The nanobody covered a mostly helical patch on a DUF4160 domain-containing protein from Gammaproteobacteria, along with neighboring strand and loop residues. The structures and binding effects described here are computational estimates that experiments would have to confirm.

Target sequence: MPVISRFYGILIAMYFNDHNPPHFHAKYSGYEALFAFDGTILEGELPKRAATFVQEWIGMHKSELEENWRRAKAGEPLNYIAPLE

Starting nanobody: QVQLQESGGGLVAAGGSLRLSCAASGNTSSIKFMGWYRQAPGKERELVASITRHGLPIYADSVKGRFTISRDNAKNTVYLAMASLKPEDTAVYYCAADSSTDLSLPLDSPSSVDYWGQGTQVTVSS

This is the structural model for those sequences.
Amino acid sequence: MPVISRFYGILIAMYFNDHNPPHFHAKYSGYEALFAFDGTILEGELPKRAATFVQEWIGMHKSELEENWRRAKAGEPLNYIAPLE
Amino acid sequence: QVQLQESGGGLVAAGGSLRLSCAASGNTSSIKFMGWYRQAPGKERELVASITRHGLPIYADSVKGRFTISRDNAKNTVYLAMASLKPEDTAVYYCAADSSTDLSLPLDSPSSVDYWGQGTQVTVSS
Repeated sequence: MPVISRFYGILIAMYFNDHNPPHFHAKYSGYEALFAFDGTILEGELPKRAATFVQEWIGMHKSELEENWRRAKAGEPLNYIAPLE
Repeated sequence: QVQLQESGGGLVAAGGSLRLSCAASGNTSSIKFMGWYRQAPGKERELVASITRHGLPIYADSVKGRFTISRDNAKNTVYLAMASLKPEDTAVYYCAADSSTDLSLPLDSPSSVDYWGQGTQVTVSS
């Protein structure tokens, strides 16, 4: 599982060969949701508190997420992104 | 270990505006949400608005478009600008700080709040 960040018990992962549009997976306590880089939940669900923190984190790291998506499509190693403090 | 102090309540005519302030002191590093709940006579406390450490606001449906929450991190202070006030906004407004680590708790749950202010009365006259 290509983990690119972790904070507050939430795992953030970005997979190679994943479908468009660009997204990452967030996992918390048995829940999983797919987030676009504008904060939209594309599929699945998280508890509302967890989704709020993921959305806050996206707002701080959008360019790093876009770069990791480019790397994932190119088969390059992904960068770890700083967790939400 | 956190103290919350509200100010800015009062009496205002319908359609008017007020600005509440809540200053936090003590060991504030664990706080994840700050904001306001309100309690009208005979009702339970309900979320009005809250804001994350990095400024993401959350509003109750009843106040969206009329109220704005903001924060000043240098002062550890959160503000609620209340506009287009209605008689049904009459309540005691309590500052709240939430440091819960359980993200499965409801976002608008008073039971997750770790610290409460003393409350400030807002009265909207018709």

Residues are numbered sequentially along each chain, not by an antibody scheme. At the start, the binder's CDR1 lay against target Phe53, CDR2 met target Glu56, and CDR3 gathered around target Arg49.

## Candidate 1: L107W

L107W was predicted to be neutral. In CDR3, leucine had rested against target Arg49. Tryptophan kept that contact, reached target Lys48 and Thr52, and hydrogen-bonded to both. Gains and losses elsewhere may have evened out the result, and the starting design remained the current lead.

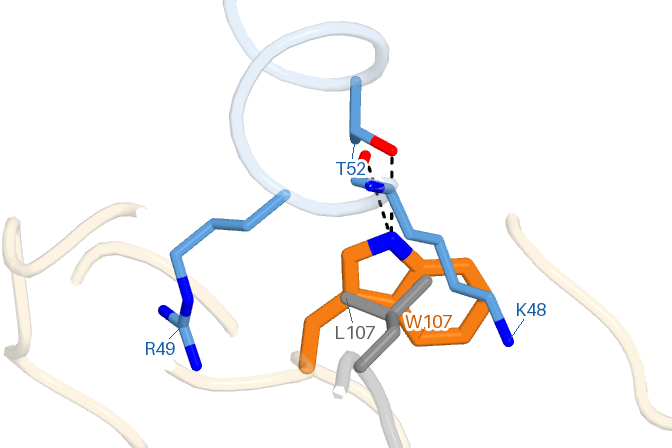
L107W beside target Lys48, Arg49 and Thr52, with the old side chain gray, the new one orange and target residues blue. Only one of the repeated predictions is pictured each time, with dashes for its possible hydrogen bonds; the discussion ignores those that don't recur across predictions.

## Candidate 2: S100D

S100D underperformed in silico. Like the CDR3 serine it replaced, aspartate only grazed target Arg49, while binder Ser112 lost its hydrogen bond to that arginine. A nearby opposite charge did not guarantee a salt bridge.

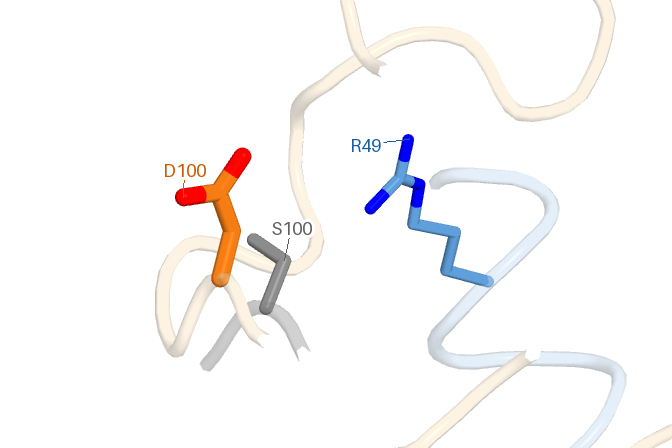
S100D near target Arg49.

## Candidate 3: P106E

P106E was predicted to strengthen binding and became the current lead. This CDR3 position kept its backbone hydrogen bond to target Arg49. Elsewhere, binder Lys32 gained a hydrogen bond to the target's Glu85 backbone, binder Arg53 gained one to target Glu56, and binder Leu56 reached target Gln55, although some other contacts disappeared. Glutamate formed no salt bridge, so the benefit may have come from freeing the loop of proline's constraint.

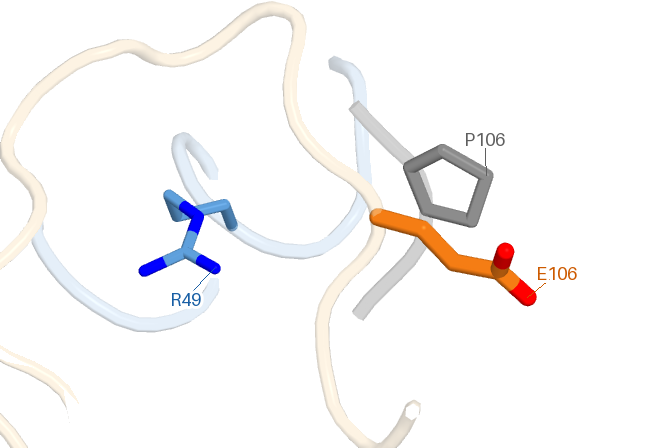
P106E beside target Arg49.

## Candidate 4: L107S

L107S was predicted to weaken binding sharply. In the current lead, leucine nestled against target Lys48, Arg49 and Thr52; with serine, the complex could not be modelled reliably. Since tryptophan had been tolerated, the site probably needed nonpolar bulk.

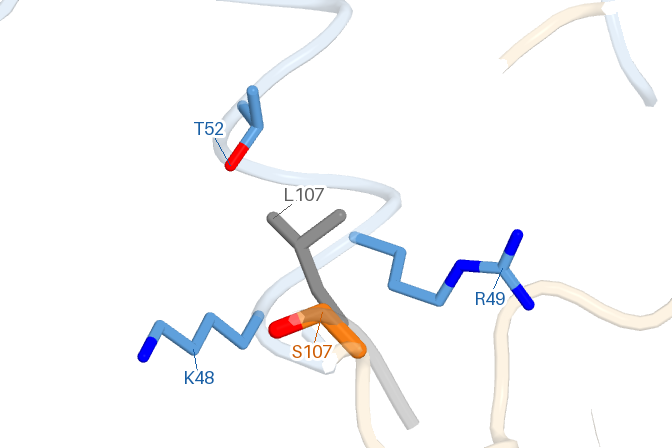
L107S with target Lys48, Arg49 and Thr52.

## Candidate 5: S100W

S100W was predicted to be highly deleterious. The current lead's Ser100 hydrogen-bonded to target Arg49 through its backbone, whereas tryptophan yielded no dependable binding arrangement. Together with the aspartate result, this suggested a preference for a small, uncharged residue.

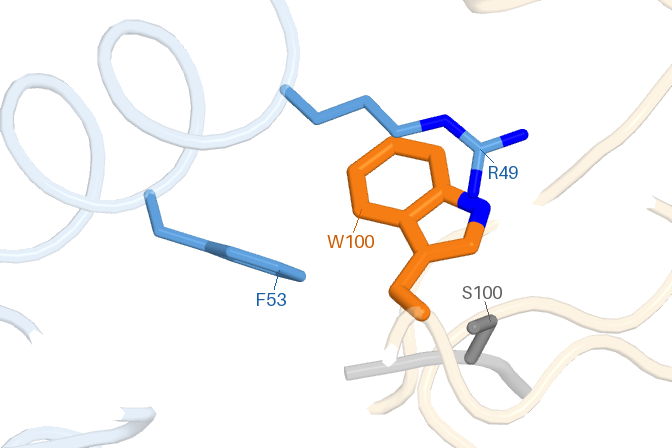
S100W with target Arg49 and Phe53.

## Candidate 6: D108Y

D108Y was predicted to diminish binding greatly. The CDR3 aspartate had formed a salt bridge with target Lys48. Tyrosine still touched the lysine but could not pair with its charge, the likely source of the penalty.

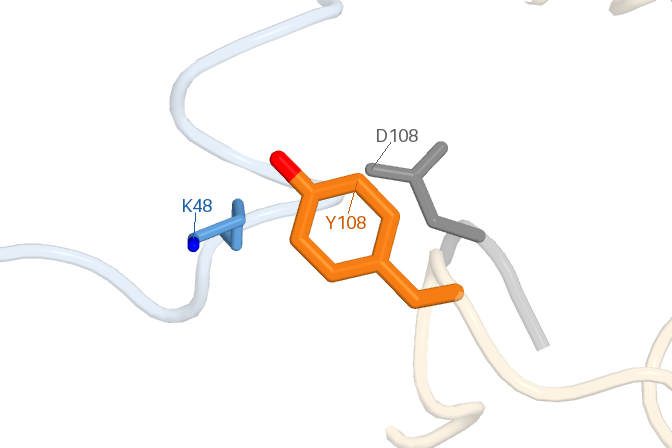
D108Y beside target Lys48.

## Candidate 7: K32R

K32R underperformed the current lead in silico. Arginine preserved this CDR1 lysine's contact with target Phe53 and hydrogen bond to the target's Glu85 backbone, and added a salt bridge to target Glu56. Binder Arg53 also gained a hydrogen bond. These contacts did not explain the decline.

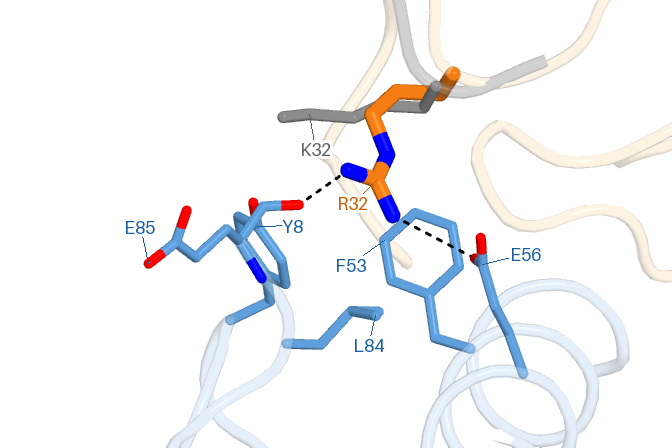
K32R among target Tyr8, Phe53, Glu56, Leu84 and Glu85.

## Candidate 8: L56S

L56S was predicted to be harmless, and the current lead stood. The CDR2 leucine had leaned on target Gln55 and Glu56. Serine gave up Gln55 but kept touching Glu56 and hydrogen-bonded to it, while neighboring contacts reshuffled. Polar bonding apparently could substitute for bulk here.

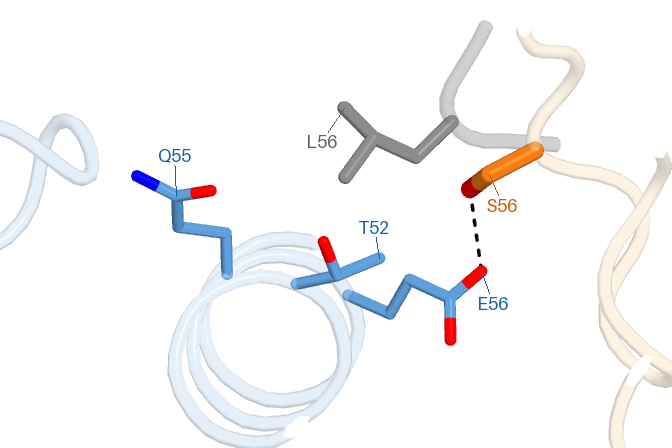
L56S near target Thr52, Gln55 and Glu56.

## Candidate 9: L107H

L107H was predicted to be very harmful. Replacing the leucine that covered target Lys48, Arg49 and Thr52 left no trustworthy model of the complex. Histidine is sizable but polar, so the tolerance for tryptophan probably reflected hydrophobicity more than the presence of a ring.

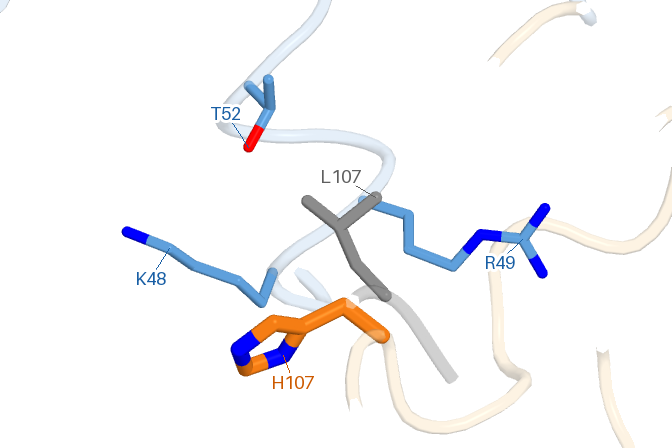
L107H with target Lys48, Arg49 and Thr52.

## Candidate 10: S104N

S104N left predicted binding essentially unchanged and was not carried forward. The CDR3 serine had only brushed target Tyr28, and asparagine hydrogen-bonded to it. Such a bond may add little when it merely replaces bonds to water.

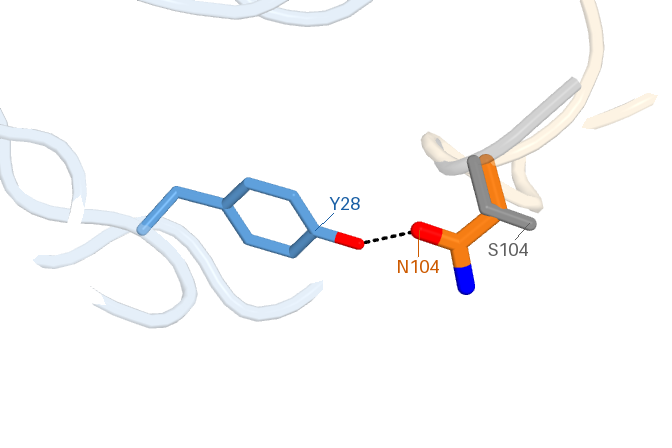
S104N beside target Tyr28.

## Candidate 11: H54Y

H54Y was predicted to weaken binding severely. The CDR2 histidine had hydrogen-bonded to target Glu56 through both backbone and side chain, and lain against Glu56 and Met60. No reliable placement emerged with tyrosine, whose longer side chain probably could not reproduce that fit.

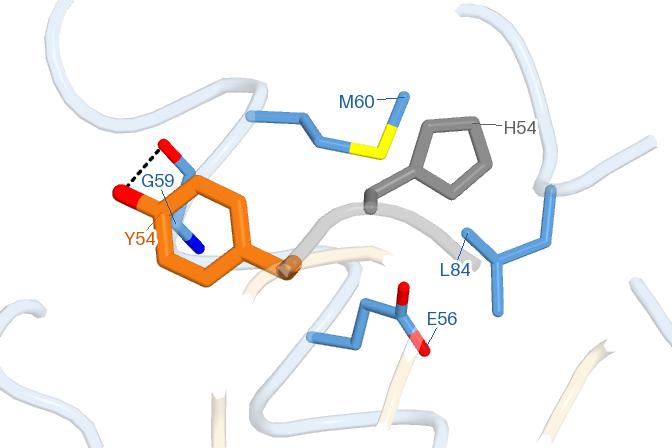
H54Y with target Glu56, Gly59, Met60 and Leu84.

## Candidate 12: R53Y

R53Y underperformed by a wide margin in silico. The CDR2 arginine's backbone had hydrogen-bonded to target Glu56, but tyrosine made no lasting contact. Binder His54 also lost its backbone bond to Glu56 while gaining contacts with target Leu84 and Glu85. The substitution seemed to shift the loop, showing how a side chain can matter even where the backbone makes the contact.

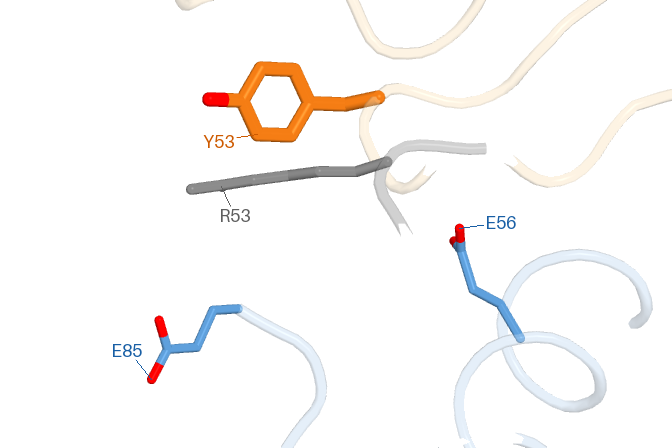
R53Y near target Glu56 and Glu85.

## Candidate 13: F33R

F33R was predicted to be strongly deleterious. The CDR1 phenylalanine had pressed against target Thr52 and Phe53, and with arginine the binding geometry became uncertain. Putting a charge on this largely nonpolar patch, close to positive target Arg49, was probably costly.

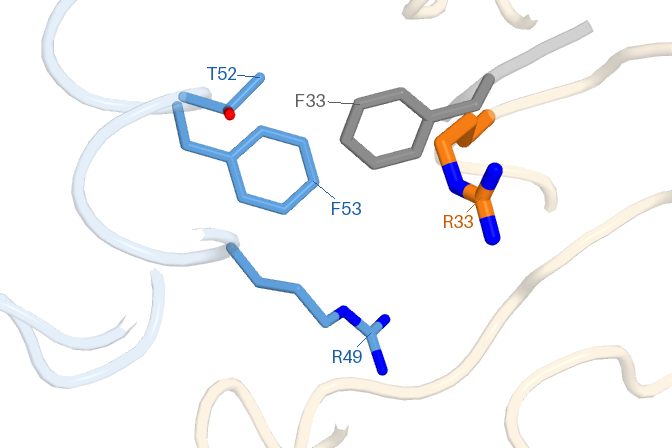
F33R with target Arg49, Thr52 and Phe53.

## Candidate 14: D108E

D108E was predicted to diminish binding. Glutamate retained the salt bridge to target Lys48, but binder Glu106 lost its backbone hydrogen bond to target Arg49. The penalty was smaller than with tyrosine, suggesting that both the charge and aspartate's shorter reach mattered.

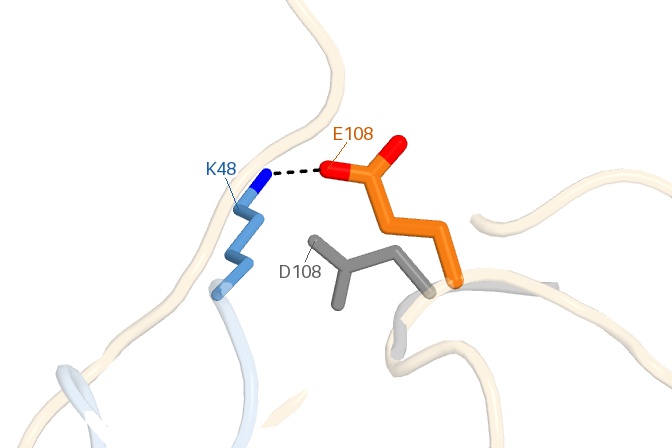
D108E beside target Lys48.

## Candidate 15: L105V

L105V outperformed in silico and, joining P106E, became the current lead. Leucine at this CDR3 position had held target Arg49 only through a backbone hydrogen bond. Valine kept the bond and also settled against the arginine, perhaps because its compact, branched shape fitted better.

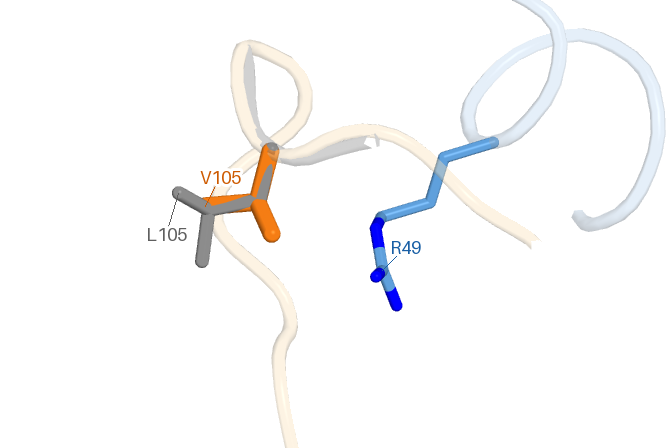
L105V beside target Arg49.

## Candidate 16: I58Y

I58Y was predicted to be markedly harmful. The CDR2 isoleucine had made only glancing contact with target Thr52. Tyrosine reached target Lys48 and binder Phe33 gained contact with target Arg49, but binder Arg53 lost its backbone bond to target Glu56. The larger ring may have nudged CDR2 out of position.

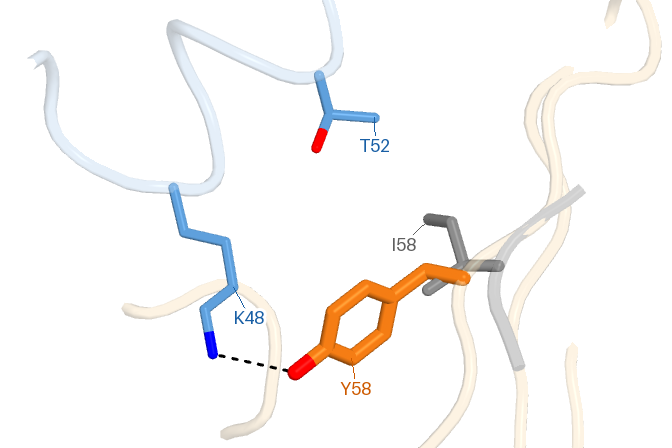
I58Y near target Lys48 and Thr52.

## Candidate 17: S104D

S104D was predicted to be neutral, leaving the current lead in place. Aspartate turned serine's faint contact with target Tyr28 into a hydrogen bond. As with asparagine, the bond brought no clear advantage.

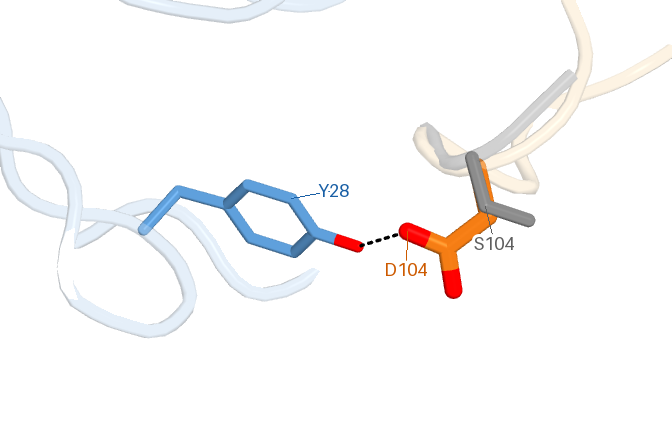
S104D beside target Tyr28.

## Candidate 18: K32Y

K32Y was predicted to weaken binding substantially. Tyrosine kept lysine's contact with target Phe53, reached target Leu84 and hydrogen-bonded to target Glu56. However, binder Arg53 and Glu106 lost their backbone bonds to target Glu56 and Arg49, respectively, and binder Leu107 left target Thr52. Both replacements for Lys32 engaged Glu56 and fared worse, hinting that bulkier groups here disturbed the wider fit.

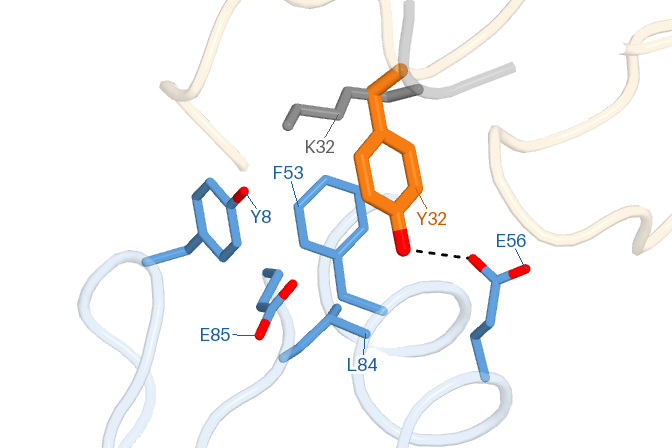
K32Y among target Tyr8, Phe53, Glu56, Leu84 and Glu85.

## The resulting design

The best design was candidate 15, carrying L105V/P106E. It far outperformed the starting nanobody in silico, with a confidently modelled interface.

Final nanobody: QVQLQESGGGLVAAGGSLRLSCAASGNTSSIKFMGWYRQAPGKERELVASITRHGLPIYADSVKGRFTISRDNAKNTVYLAMASLKPEDTAVYYCAADSSTDLSVELDSPSSVDYWGQGTQVTVSS

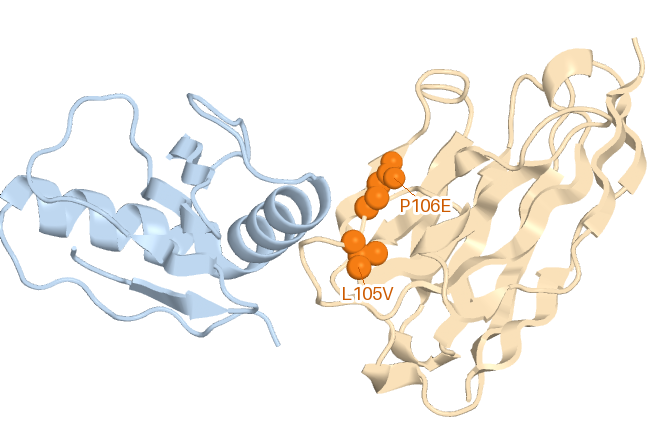
The final complex, with the target pale blue, the binder pale orange and the side chains that differ from the start as orange spheres.

Around target Arg49, the predictions favored a CDR3 offering a salt bridge from Asp98 and backbone hydrogen bonds from a small Ser100, a compact Val105 and Glu106, which was preferred to proline. Binder position 107 needed a substantial hydrophobic side chain, and target Lys48 was best matched by the short, acidic Asp108. Binder Leu103, never varied, covered target Ile10, Tyr28, Arg49, Ala50 and Phe53.

Against target Phe53, the predictions favored the binder's aromatic Phe33 and slender Lys32. Target Glu56 was held by hydrogen bonds from binder Thr52, Arg53 and His54. Binder positions 56 and 104 tolerated small polar substitutions without gain.

The changes to avoid, by these predictions, were serine or histidine at binder position 107, arginine at 32 or 33, aspartate or tryptophan at 100, glutamate at 108, and tyrosine at 32, 53, 54, 58 or 108. Preserving the bonds around target Arg49 and Glu56 generally seemed to matter more than adding contacts.